# Mutating a minibinder against translation initiation factor IF-3

An arginine on a target loop stands out at this site: the starting binder surrounds its charge with acidic side chains and lays isoleucines against it. The target is bacterial translation initiation factor IF-3, and the binder is a helical protein of 63 residues. All structures and binding effects here come from computation, not measurement.

Target sequence: MRRPRRGFPDRRHENEPRINHRIRKSPVRLIGAEGEQVGVVPIEEARSRAQEAGLDLVEVGANADPPVVKIMDWGKVKFERDKKAKESKKKATTIEVKEVKYRPTIDDHDFDIKTKRAERFLKEGKKVKVTIFFRYRQLRRPELGVQILDKVTQELSHIAIVESRSGLEGRQMVMILAPQSMAKPGQERAAAS

Starting binder: MSVIERLLEIDDDEEVINFIDYIEEYIDDELAEKLADIFFDGDVDAEEFVSKAIKEYREWRRR

Computed backbone of the complex, before any changes:
């Protein structure tokens, strides 16, 4: 039997459970949405039951023989799991970093709104990650991102220092701003252009 | 692969942008702009984007 791609061609799913049509083994031990043990059934019956319930079929016990699958709303379960993981990671951080995202083609009104948001975070003693994300067609105009980073730096120079700044890497440019109160002795303020 | 299945495979912010480009190219320009607004205006991460984008796509499809 030929497996699709050896190694890690799709790293996004390396540690994720198989769902729906990605479950290839048959038969499987099926657990219903309410936790009921349905028993060992062909994979086609398990898929049919999940479809009738309007839910997903999720492989929860890949190492079992037969593998264990459960009917559930995977989108909801994944969202709650990923939210908890992020909250735990944020609680471990002693210095809070807030992200503000800009389009390369941001207009003046939205620029002012976003930059005032960044200003508020800095005044609260938080670092700000300024990220500019490029759509495919915008990648030919990296100077648009540079102009935004320069303008943000200029407008926030009275309360912030530039801790780091990247060029275009993949789809994004990143700049980290720190409150001026975190500046080391002798560190210069962000320069006006 | 369905639009919902593509959304459920998104893991990071670059994949969000790639998905928005996919919607613009193959589905609908106005939907792509709404999805971009969700991502940028809310400063949401990829996981929150996916949750909101599923709801937005389902509403769009019903029209």
């Amino acid at each position: 039997m030929r497996r699709p791609r050896r190694g890690f061609p799709d790293r996004r799913h390396e540690n994720e459970p198989r769902i729906n049509h990605r479950i290839r083994k048959s038969p499987v031990r099926l657990i219903g949405a309410e936790g009921e043990q349905v028993g060992v059934v062909p994979i086609e019956e398990a898929r049919s039951r999940a479809q009738e319930a309007g839910l997903d079929l999720v492989e929860v016990g890949a190492n079992a023989d037969p593998p264990v699958v459960k009917i559930m709303d995977w989108g909801k379960v994944k969202f709650e799991r990923d939210k908890k993981a992020k909250e735990s990671k944020k609680k471990a951080t002693t210095i809070e970093v807030k992200e503000v995202k800009y389009r390369p083609t941001i207009d003046d009104h939205d620029f002012d709104i976003k930059t005032k948001r960044a200003e508020r975070f800095l005044k609260e003693g938080k670092k700000v990650k300024v990220t500019i994300f490029f759509r495919y067609r915008q990648l030919r105009r990296p100077e648009l991102g540079v102009q935004i980073l320069d303008k943000v730096t200029q407008e926030l120079s009275h309360i912030a220092i530039v801790e780091s700044r990247s060029g275009l890497e993949g789809r994004q440019m990143v700049m980290i701003l720190a409150p001026q109160s975190m500046a080391k002795p002798g560190q210069e303020r962000a320069a006006a252009s | 692969m369905s639009v919902i299945e593509r959304l459920l495979e998104i893991d990071d912010d670059e994949e969000v942008i790639n998905f928005i480009d996919y919607i613009e190219e193959y589905i609908d320009d106005e939907l792509a702009e709404k999805l971009a607004d969700i991502f940028f205006d809310g400063d949401v991460d990829a996981e929150e984007f996916v949750s909101k984008a599923i709801k937005e796509y389902r509403e769009w499809r019903r029209r």

That arginine is target Arg135. The binder's helices 2 and 3 cover it along with target Lys101, Arg103, Phe133 and Arg171, while helices 1 and 4 reach toward target His21, Lys78 and Phe79. Each mutant is built on and compared with the working design, the best one so far.

## Mutant 1

With p.Glu5Phe and p.Ala36Tyr, predicted binding is weaker than for the starting binder. In helix 1, Glu5 hydrogen-bonds to target His21, whereas Phe5 finds no lasting partner. In helix 3, Tyr36 rests against target Arg103 and Arg135, which alanine only grazes, but binder Ile17 loses its contact with Arg135. The added packing apparently fails to cover the losses.

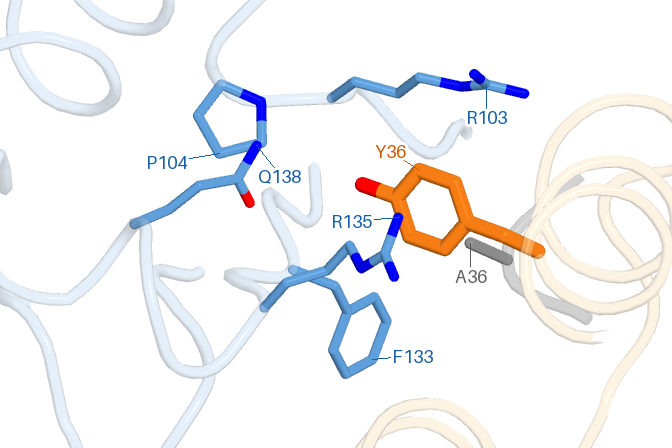
The p.Ala36Tyr site, with the old side chain in gray, the new one in orange and target residues, including Arg103 and Arg135, in blue. Here and below, any dashes link polar atoms that lie close in one sampled model; the text goes by what most predictions agree on, which may be fewer bonds.

## Mutant 2

Combining p.Glu5Phe, p.Glu14Asp and p.Phe39Tyr gives a poorer predicted binder. The bond to target His21 disappears again, and the shorter Asp14 in helix 2 no longer reaches target Arg171. Tyr39 in helix 3 keeps phenylalanine's contacts with target Lys101 and Phe133. The binder shifts, and helix 4 loses touch with target Phe79 and Asp82.

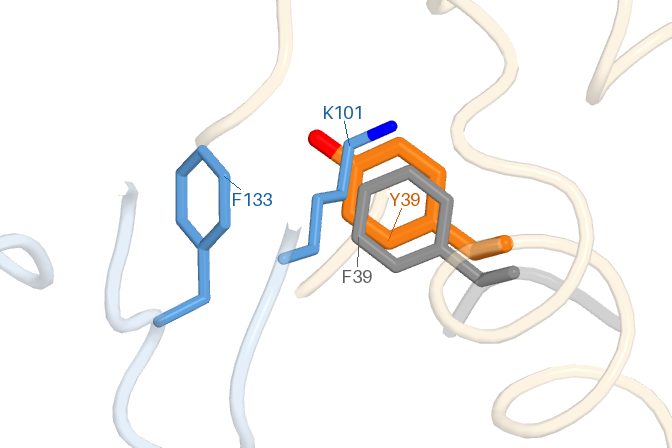
The p.Phe39Tyr site beside target Lys101 and Phe133.

## Mutant 3

The pair p.Leu8Ile and p.Ile20Ala weakens the modelled interaction. Leu8 in helix 1 makes a backbone hydrogen bond to target Lys78 that Ile8 lacks. Ala20 in helix 2 still touches target Arg135, but the binder moves, giving up its hydrogen bond to target His21 and its contact with target Asp82. The cost may lie in that repositioning.

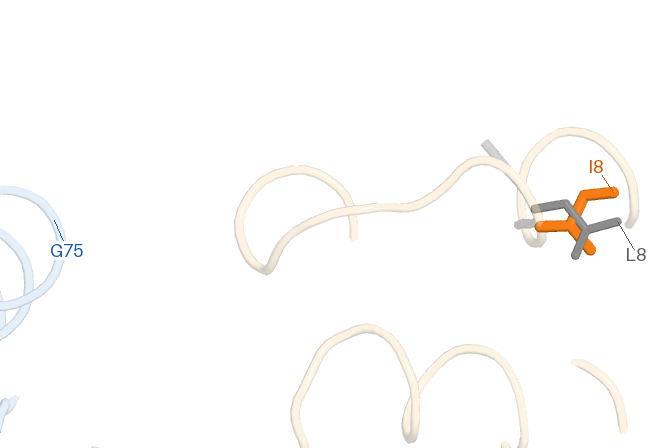
The p.Leu8Ile site near target Gly75.

## Mutant 4

Carrying p.Ile17Tyr and p.Glu24Gln, this mutant is far less likely to bind, by the model. In helix 2 of the working design, Ile17 lies against target Phe133 and Arg135, and Glu24 forms salt bridges with target Arg135 and Arg137. The mutant cannot be placed reliably. A crowded ring and a lost negative charge are both plausible causes.

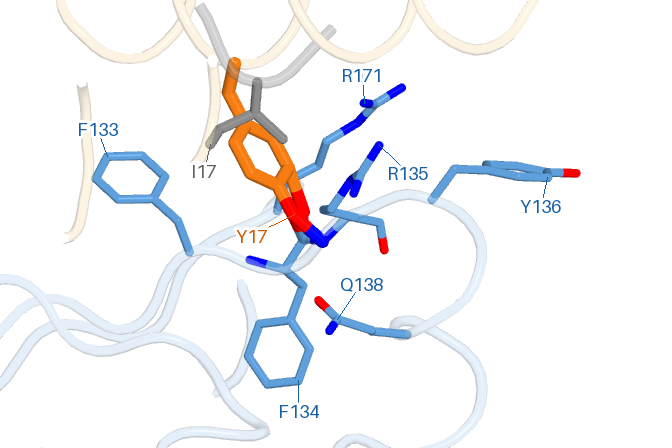
The p.Ile17Tyr site among target Phe133, Arg135 and Arg171.

## Mutant 5

With p.Phe39Trp and p.Ser51Tyr, predicted binding is much stronger. Trp39 stays against target Lys101 and Phe133 and adds a backbone hydrogen bond to Lys101. In helix 4, Tyr51 trades serine's contact with target Phe79 for target Gly75 and Lys76. The larger rings probably bury more surface, outweighing binder Asp43's lost bonds to the target's Lys101 backbone, Lys114 and Arg117. Both mutations enter the working design, their separate contributions unknown.

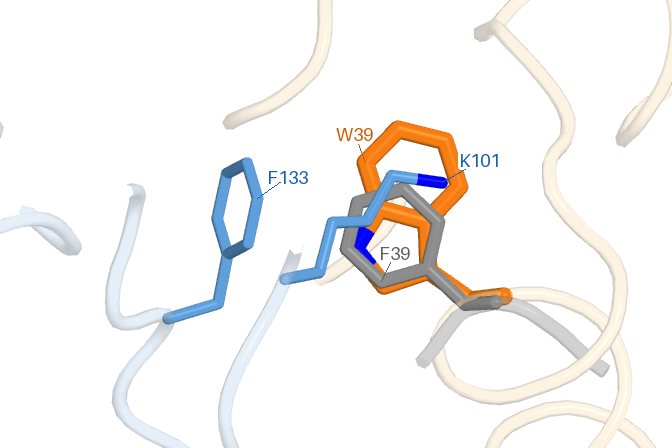
The p.Phe39Trp site beside target Lys101 and Phe133.

## Mutant 6

Together, p.Ile10Pro, p.Glu15Asp and p.Arg58Gly make a much poorer predicted binder. Pro10 in the first loop loses a faint contact with target Lys78, and Gly58 loses those with target Gly54 and Leu55. Asp15 gains a salt bridge to target Arg2. The binder shifts, pairing its Asp43 with target Arg117 but parting its Asp41 from target Arg103. These exchanges hardly explain so large a drop; proline may strain the loop, or glycine may loosen helix 4.

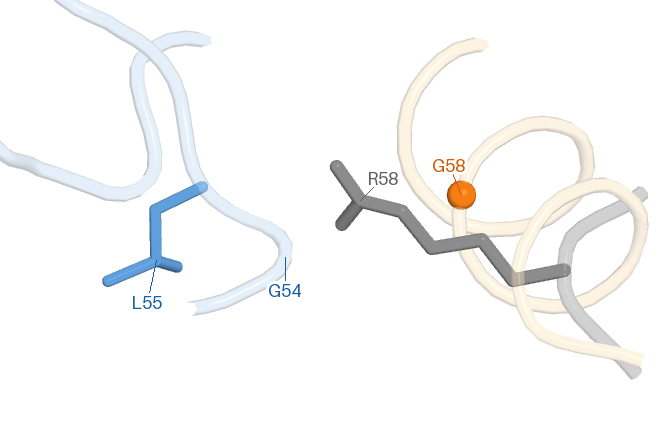
The p.Arg58Gly site near target Gly54 and Leu55.

## Mutant 7

After p.Glu25Ala, p.Ala32Phe and p.Ala36Phe, the modelled interaction gets far weaker. Glu25 has no stable target partner to lose, while both helix 3 alanines sit at the edge of target Arg135. No dependable complex emerges, so it is only an inference that the rings crowd this arginine and the binder acids around it.

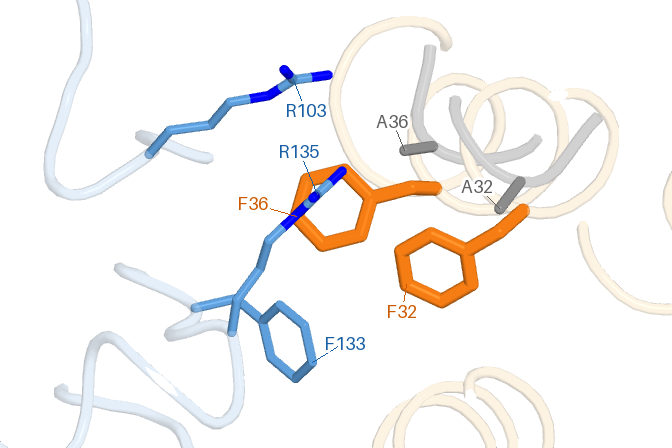
The p.Ala36Phe and p.Ala32Phe sites with target Arg103, Phe133 and Arg135.

## Mutant 8

The combination of p.Ile17Met, p.Asn18Ile and p.Glu47Lys is more likely to bind, by the model. Flexible Met17 keeps isoleucine's contacts with target Phe133, Arg135 and Arg171 and also reaches target Phe134. Ile18 gives up asparagine's hydrogen bond to Arg171. In helix 4, Lys47 turns a like-charge encounter with target Asp82 into a salt bridge, at the price of glutamate's bridge to target Lys86. Better packing, relieved repulsion or both could be responsible. All three mutations are carried forward.

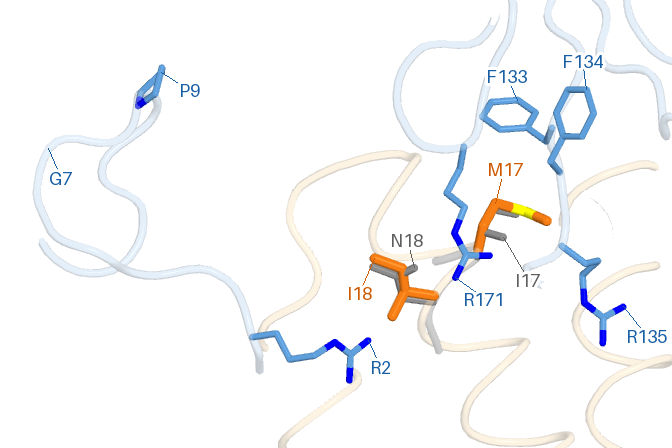
The p.Ile17Met and p.Asn18Ile sites with target Phe133, Phe134, Arg135 and Arg171.

## Mutant 9

Introducing p.Glu5Thr, p.Asp21Leu and p.Tyr51Ser makes predicted binding far weaker. Asp21 in helix 2 bridges target Arg135 and Arg171 and hydrogen-bonds to the backbone of target Tyr136, none of which a leucine side chain can do. Ser51 removes the ring lying on target Gly75, Lys76 and Phe79, while Glu5 has only glancing contacts to lose. The mutant's placement is uncertain, but positions 21 and 51 are the likelier culprits.

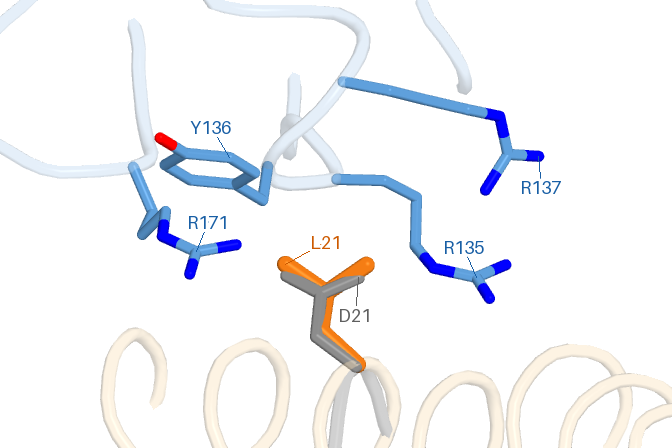
The p.Asp21Leu site, laid onto the earlier design's pose, with target Arg135, Tyr136, Arg137 and Arg171.

## Mutant 10

With p.Ile10Leu, p.Asp41Tyr and p.Tyr51Val, the design is a much poorer predicted binder. Neither residue at position 10 holds the target. Tyr41 in helix 3 gains packing and a hydrogen bond with target Asp110, where aspartate only skims target Arg103 and Lys114. Val51 loses all of tyrosine's contacts, and binder Met17 leaves target Phe134. The result again suggests that the ring at 51 matters.

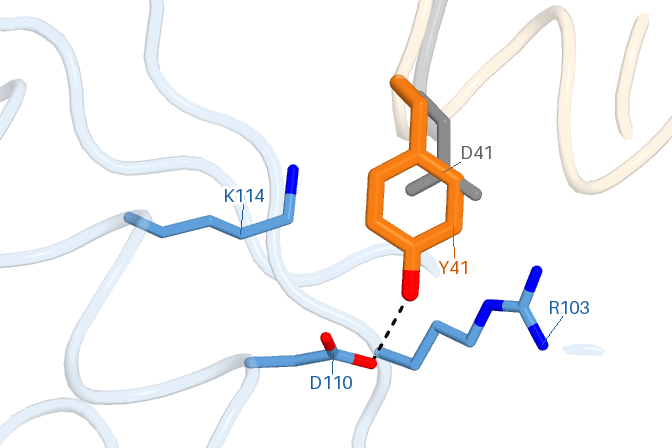
The p.Asp41Tyr site with target Arg103, Asp110 and Lys114.

## Mutant 11

The mutations p.Glu15Asp and p.Glu24Met greatly weaken the modelled interaction. Position 15 goes from no stable contact to brushing target Arg3. Met24 forfeits glutamate's salt bridges to target Arg135 and Arg137, and binder Met17 slips off target Phe134. Removing an acid from this basic loop is the most plausible cause.

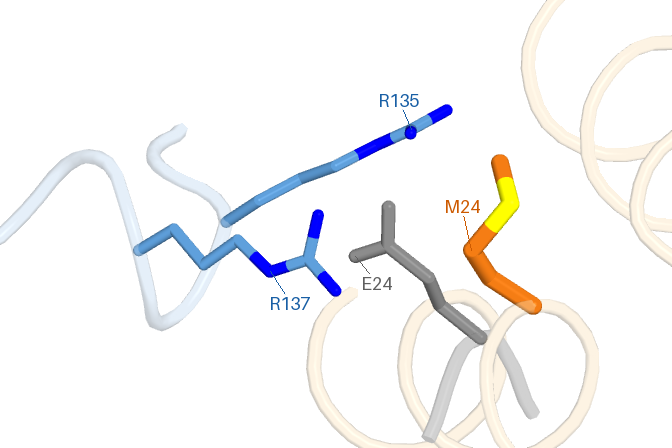
The p.Glu24Met site beside target Arg135 and Arg137.

## Mutant 12

A mutant bearing p.Glu5Pro, p.Leu8Gln and p.Phe40Gln is less likely to bind, by the model. Phe40 in helix 3 nestles among target Lys101, Tyr102, Arg103 and Phe133. Gln40 hydrogen-bonds to the Tyr102 backbone but retains packing only with Arg103. Gln8 loses leucine's contact with target Ile19, Pro5 may distort helix 1, and the binder shifts. Lost nonpolar contact probably contributes.

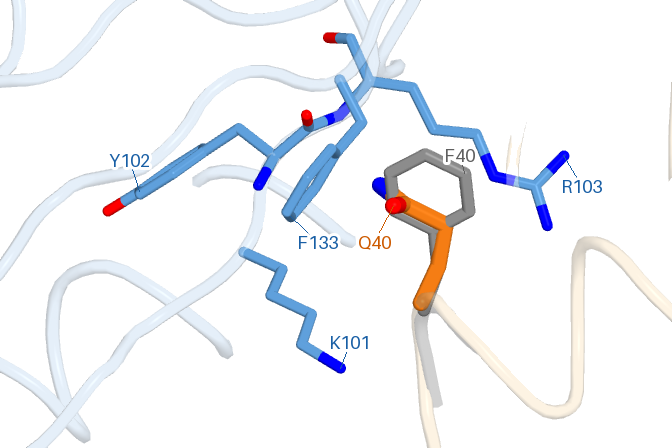
The p.Phe40Gln site among target Lys101, Tyr102, Arg103 and Phe133.

## Mutant 13

For p.Phe40Arg, p.Val44Phe and p.Lys47Ile, predicted binding is much weaker. With no trustworthy placement, only the old contacts offer clues. Arg40 would bring positive charge next to target Lys101 and Arg103. Phe44 adds bulk to a loop whose backbone bonds to Lys101, and Ile47 cannot keep the salt bridge to target Asp82.

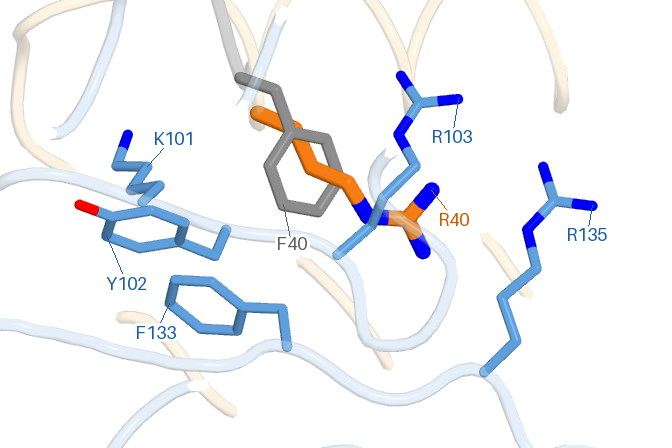
The p.Phe40Arg site with target Lys101, Tyr102, Arg103 and Phe133.

## Mutant 14

Pairing p.Arg6Lys with p.Asp21Gly yields a far poorer predicted binder. Its position on the target is unresolved. The conservative change at 6 affects a residue with no lasting target contact, so suspicion falls on Gly21. It removes the carboxylate that links target Arg135, Tyr136 and Arg171, and may also destabilize helix 2.

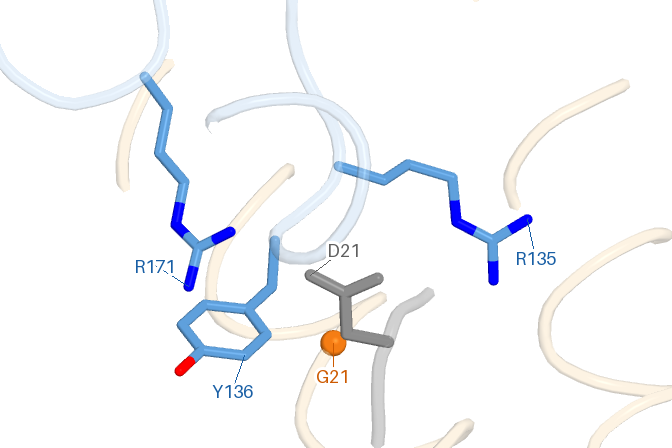
The p.Asp21Gly site with target Arg135, Tyr136 and Arg171.

## Mutant 15

With p.Ile20Val and p.Phe40His, the modelled interaction gets weaker. Val20 still meets target Arg135, and binder Ile18 replaces Met17 against target Arg171. His40 keeps the contact with target Arg103 and the backbone bond to target Lys114, but loses target Lys101, Tyr102 and Phe133. A smaller, more polar ring seems to fill this hollow less well.

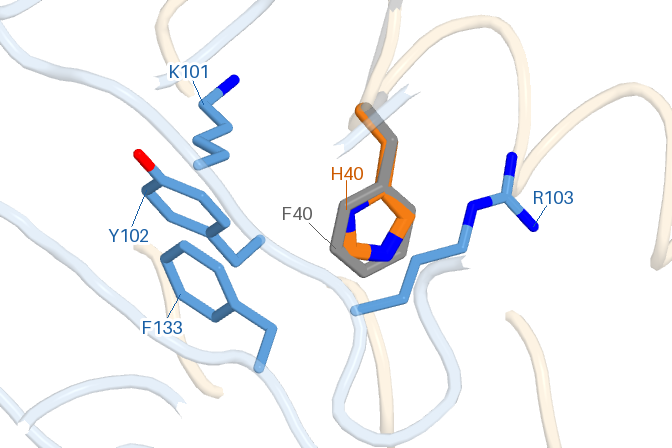
The p.Phe40His site among target Lys101, Tyr102, Arg103 and Phe133.

## Mutant 16

The set p.Asp21Tyr, p.Ala32Gln and p.Asp45Gln leaves the design far less likely to bind, by the model. No reliable arrangement is found. Tyr21 puts a bulky neutral ring where aspartate pairs with target arginines, and Gln32 enlarges a side chain bordering target Arg135. Gln45 removes the loop charge that pairs with target Lys86. Poorer charge matching is a likely explanation.

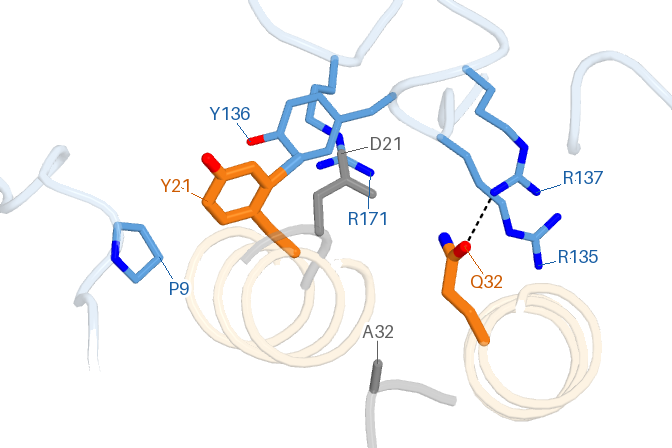
The p.Asp21Tyr and p.Ala32Gln sites with target Arg135, Tyr136, Arg137 and Arg171.

## Mutant 17

Adding p.Met1Gln, p.Leu8Tyr and p.Ala36Glu produces a better predicted binder. Position 1 stays clear of the target. Tyr8 keeps leucine's contact with target Ile19, extends to target Asp56, Trp74 and Gly75, and hydrogen-bonds to Asp56 and the Gly75 backbone. Binder Glu5 regains its bond to target His21.

Glu36 turns alanine's marginal contact with target Arg135 into a salt bridge, although binder Glu33 loses its own bridge there and Met17 leaves target Phe134. An acid plausibly suits this basic spot better than the rings tried earlier, but its share of the gain cannot be separated from that of Tyr8. All three mutations join the working design.

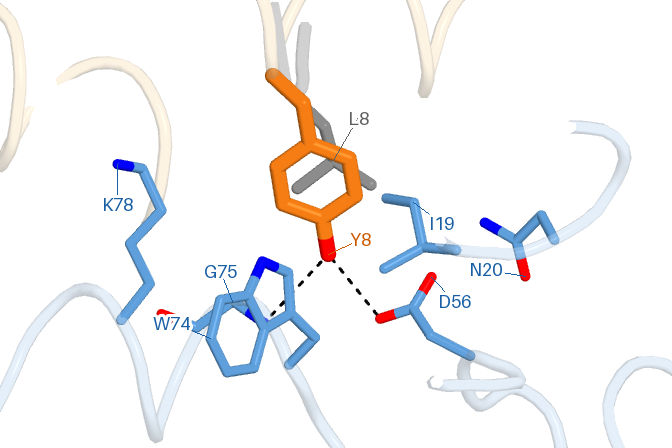
The p.Leu8Tyr site with target Ile19, Asp56, Trp74 and Gly75.

## Mutant 18

After p.Tyr8Ala, p.Glu15Pro and p.Phe40Leu, predicted binding is far weaker. Ala8 loses all of tyrosine's packing and hydrogen bonds. Leu40 holds target Arg103 and Phe133 but not Lys101 or Tyr102, and Pro15 drops a faint contact with target Arg3 and may disturb helix 2. The binder shifts and its Glu5 leaves target His21. New contacts with target Phe134 and Arg171 evidently do not compensate.

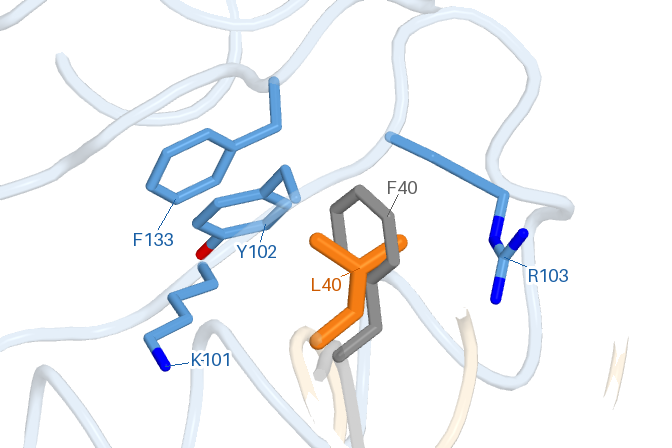
The p.Phe40Leu site among target Lys101, Tyr102, Arg103 and Phe133.

## The final design

Mutant 17 is the best overall and a far better predicted binder than the start, with a confidently modelled interface. It carries p.Met1Gln, p.Leu8Tyr, p.Ile17Met, p.Asn18Ile, p.Ala36Glu, p.Phe39Trp, p.Glu47Lys and p.Ser51Tyr.

Final binder: QSVIERLYEIDDDEEVMIFIDYIEEYIDDELAEKLEDIWFDGDVDAKEFVYKAIKEYREWRRR

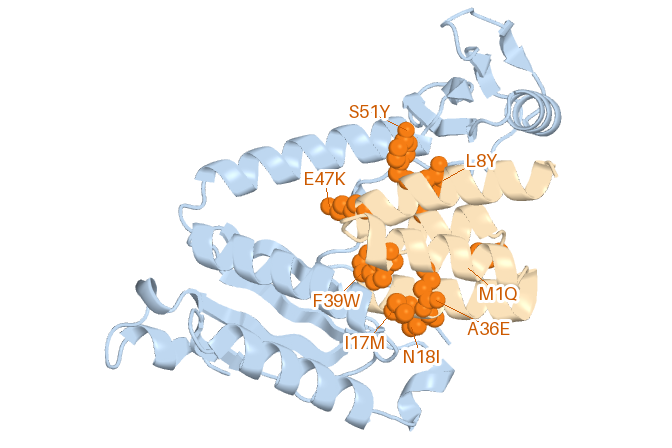
The whole final complex, with the target in pale blue, the binder in pale orange and side chains that differ from the start as orange spheres.

## What this target wants from a binder

The predictions favor acids facing the target's arginines: binder Asp21, Glu24 and Glu36 around target Arg135, and binder Asp37 and Asp41 at target Arg103. Beside these they favor nonpolar packing on target Phe133, supplied by Met17, Trp39 and Phe40. On helices 1 and 4 they favor tyrosines at 8 and 51, both reaching target Gly75. Lysine at 47 avoids repelling target Asp82, though their salt bridge is absent from the final model.

The predictions argue against neutralizing binder positions 21 or 24, replacing Phe40 with smaller or polar residues, shrinking Tyr8 or Tyr51, placing rings at 32 or 36, and putting proline or glycine into the helices. Every mutant changes several residues at once, so each of these preferences is inferred from combinations.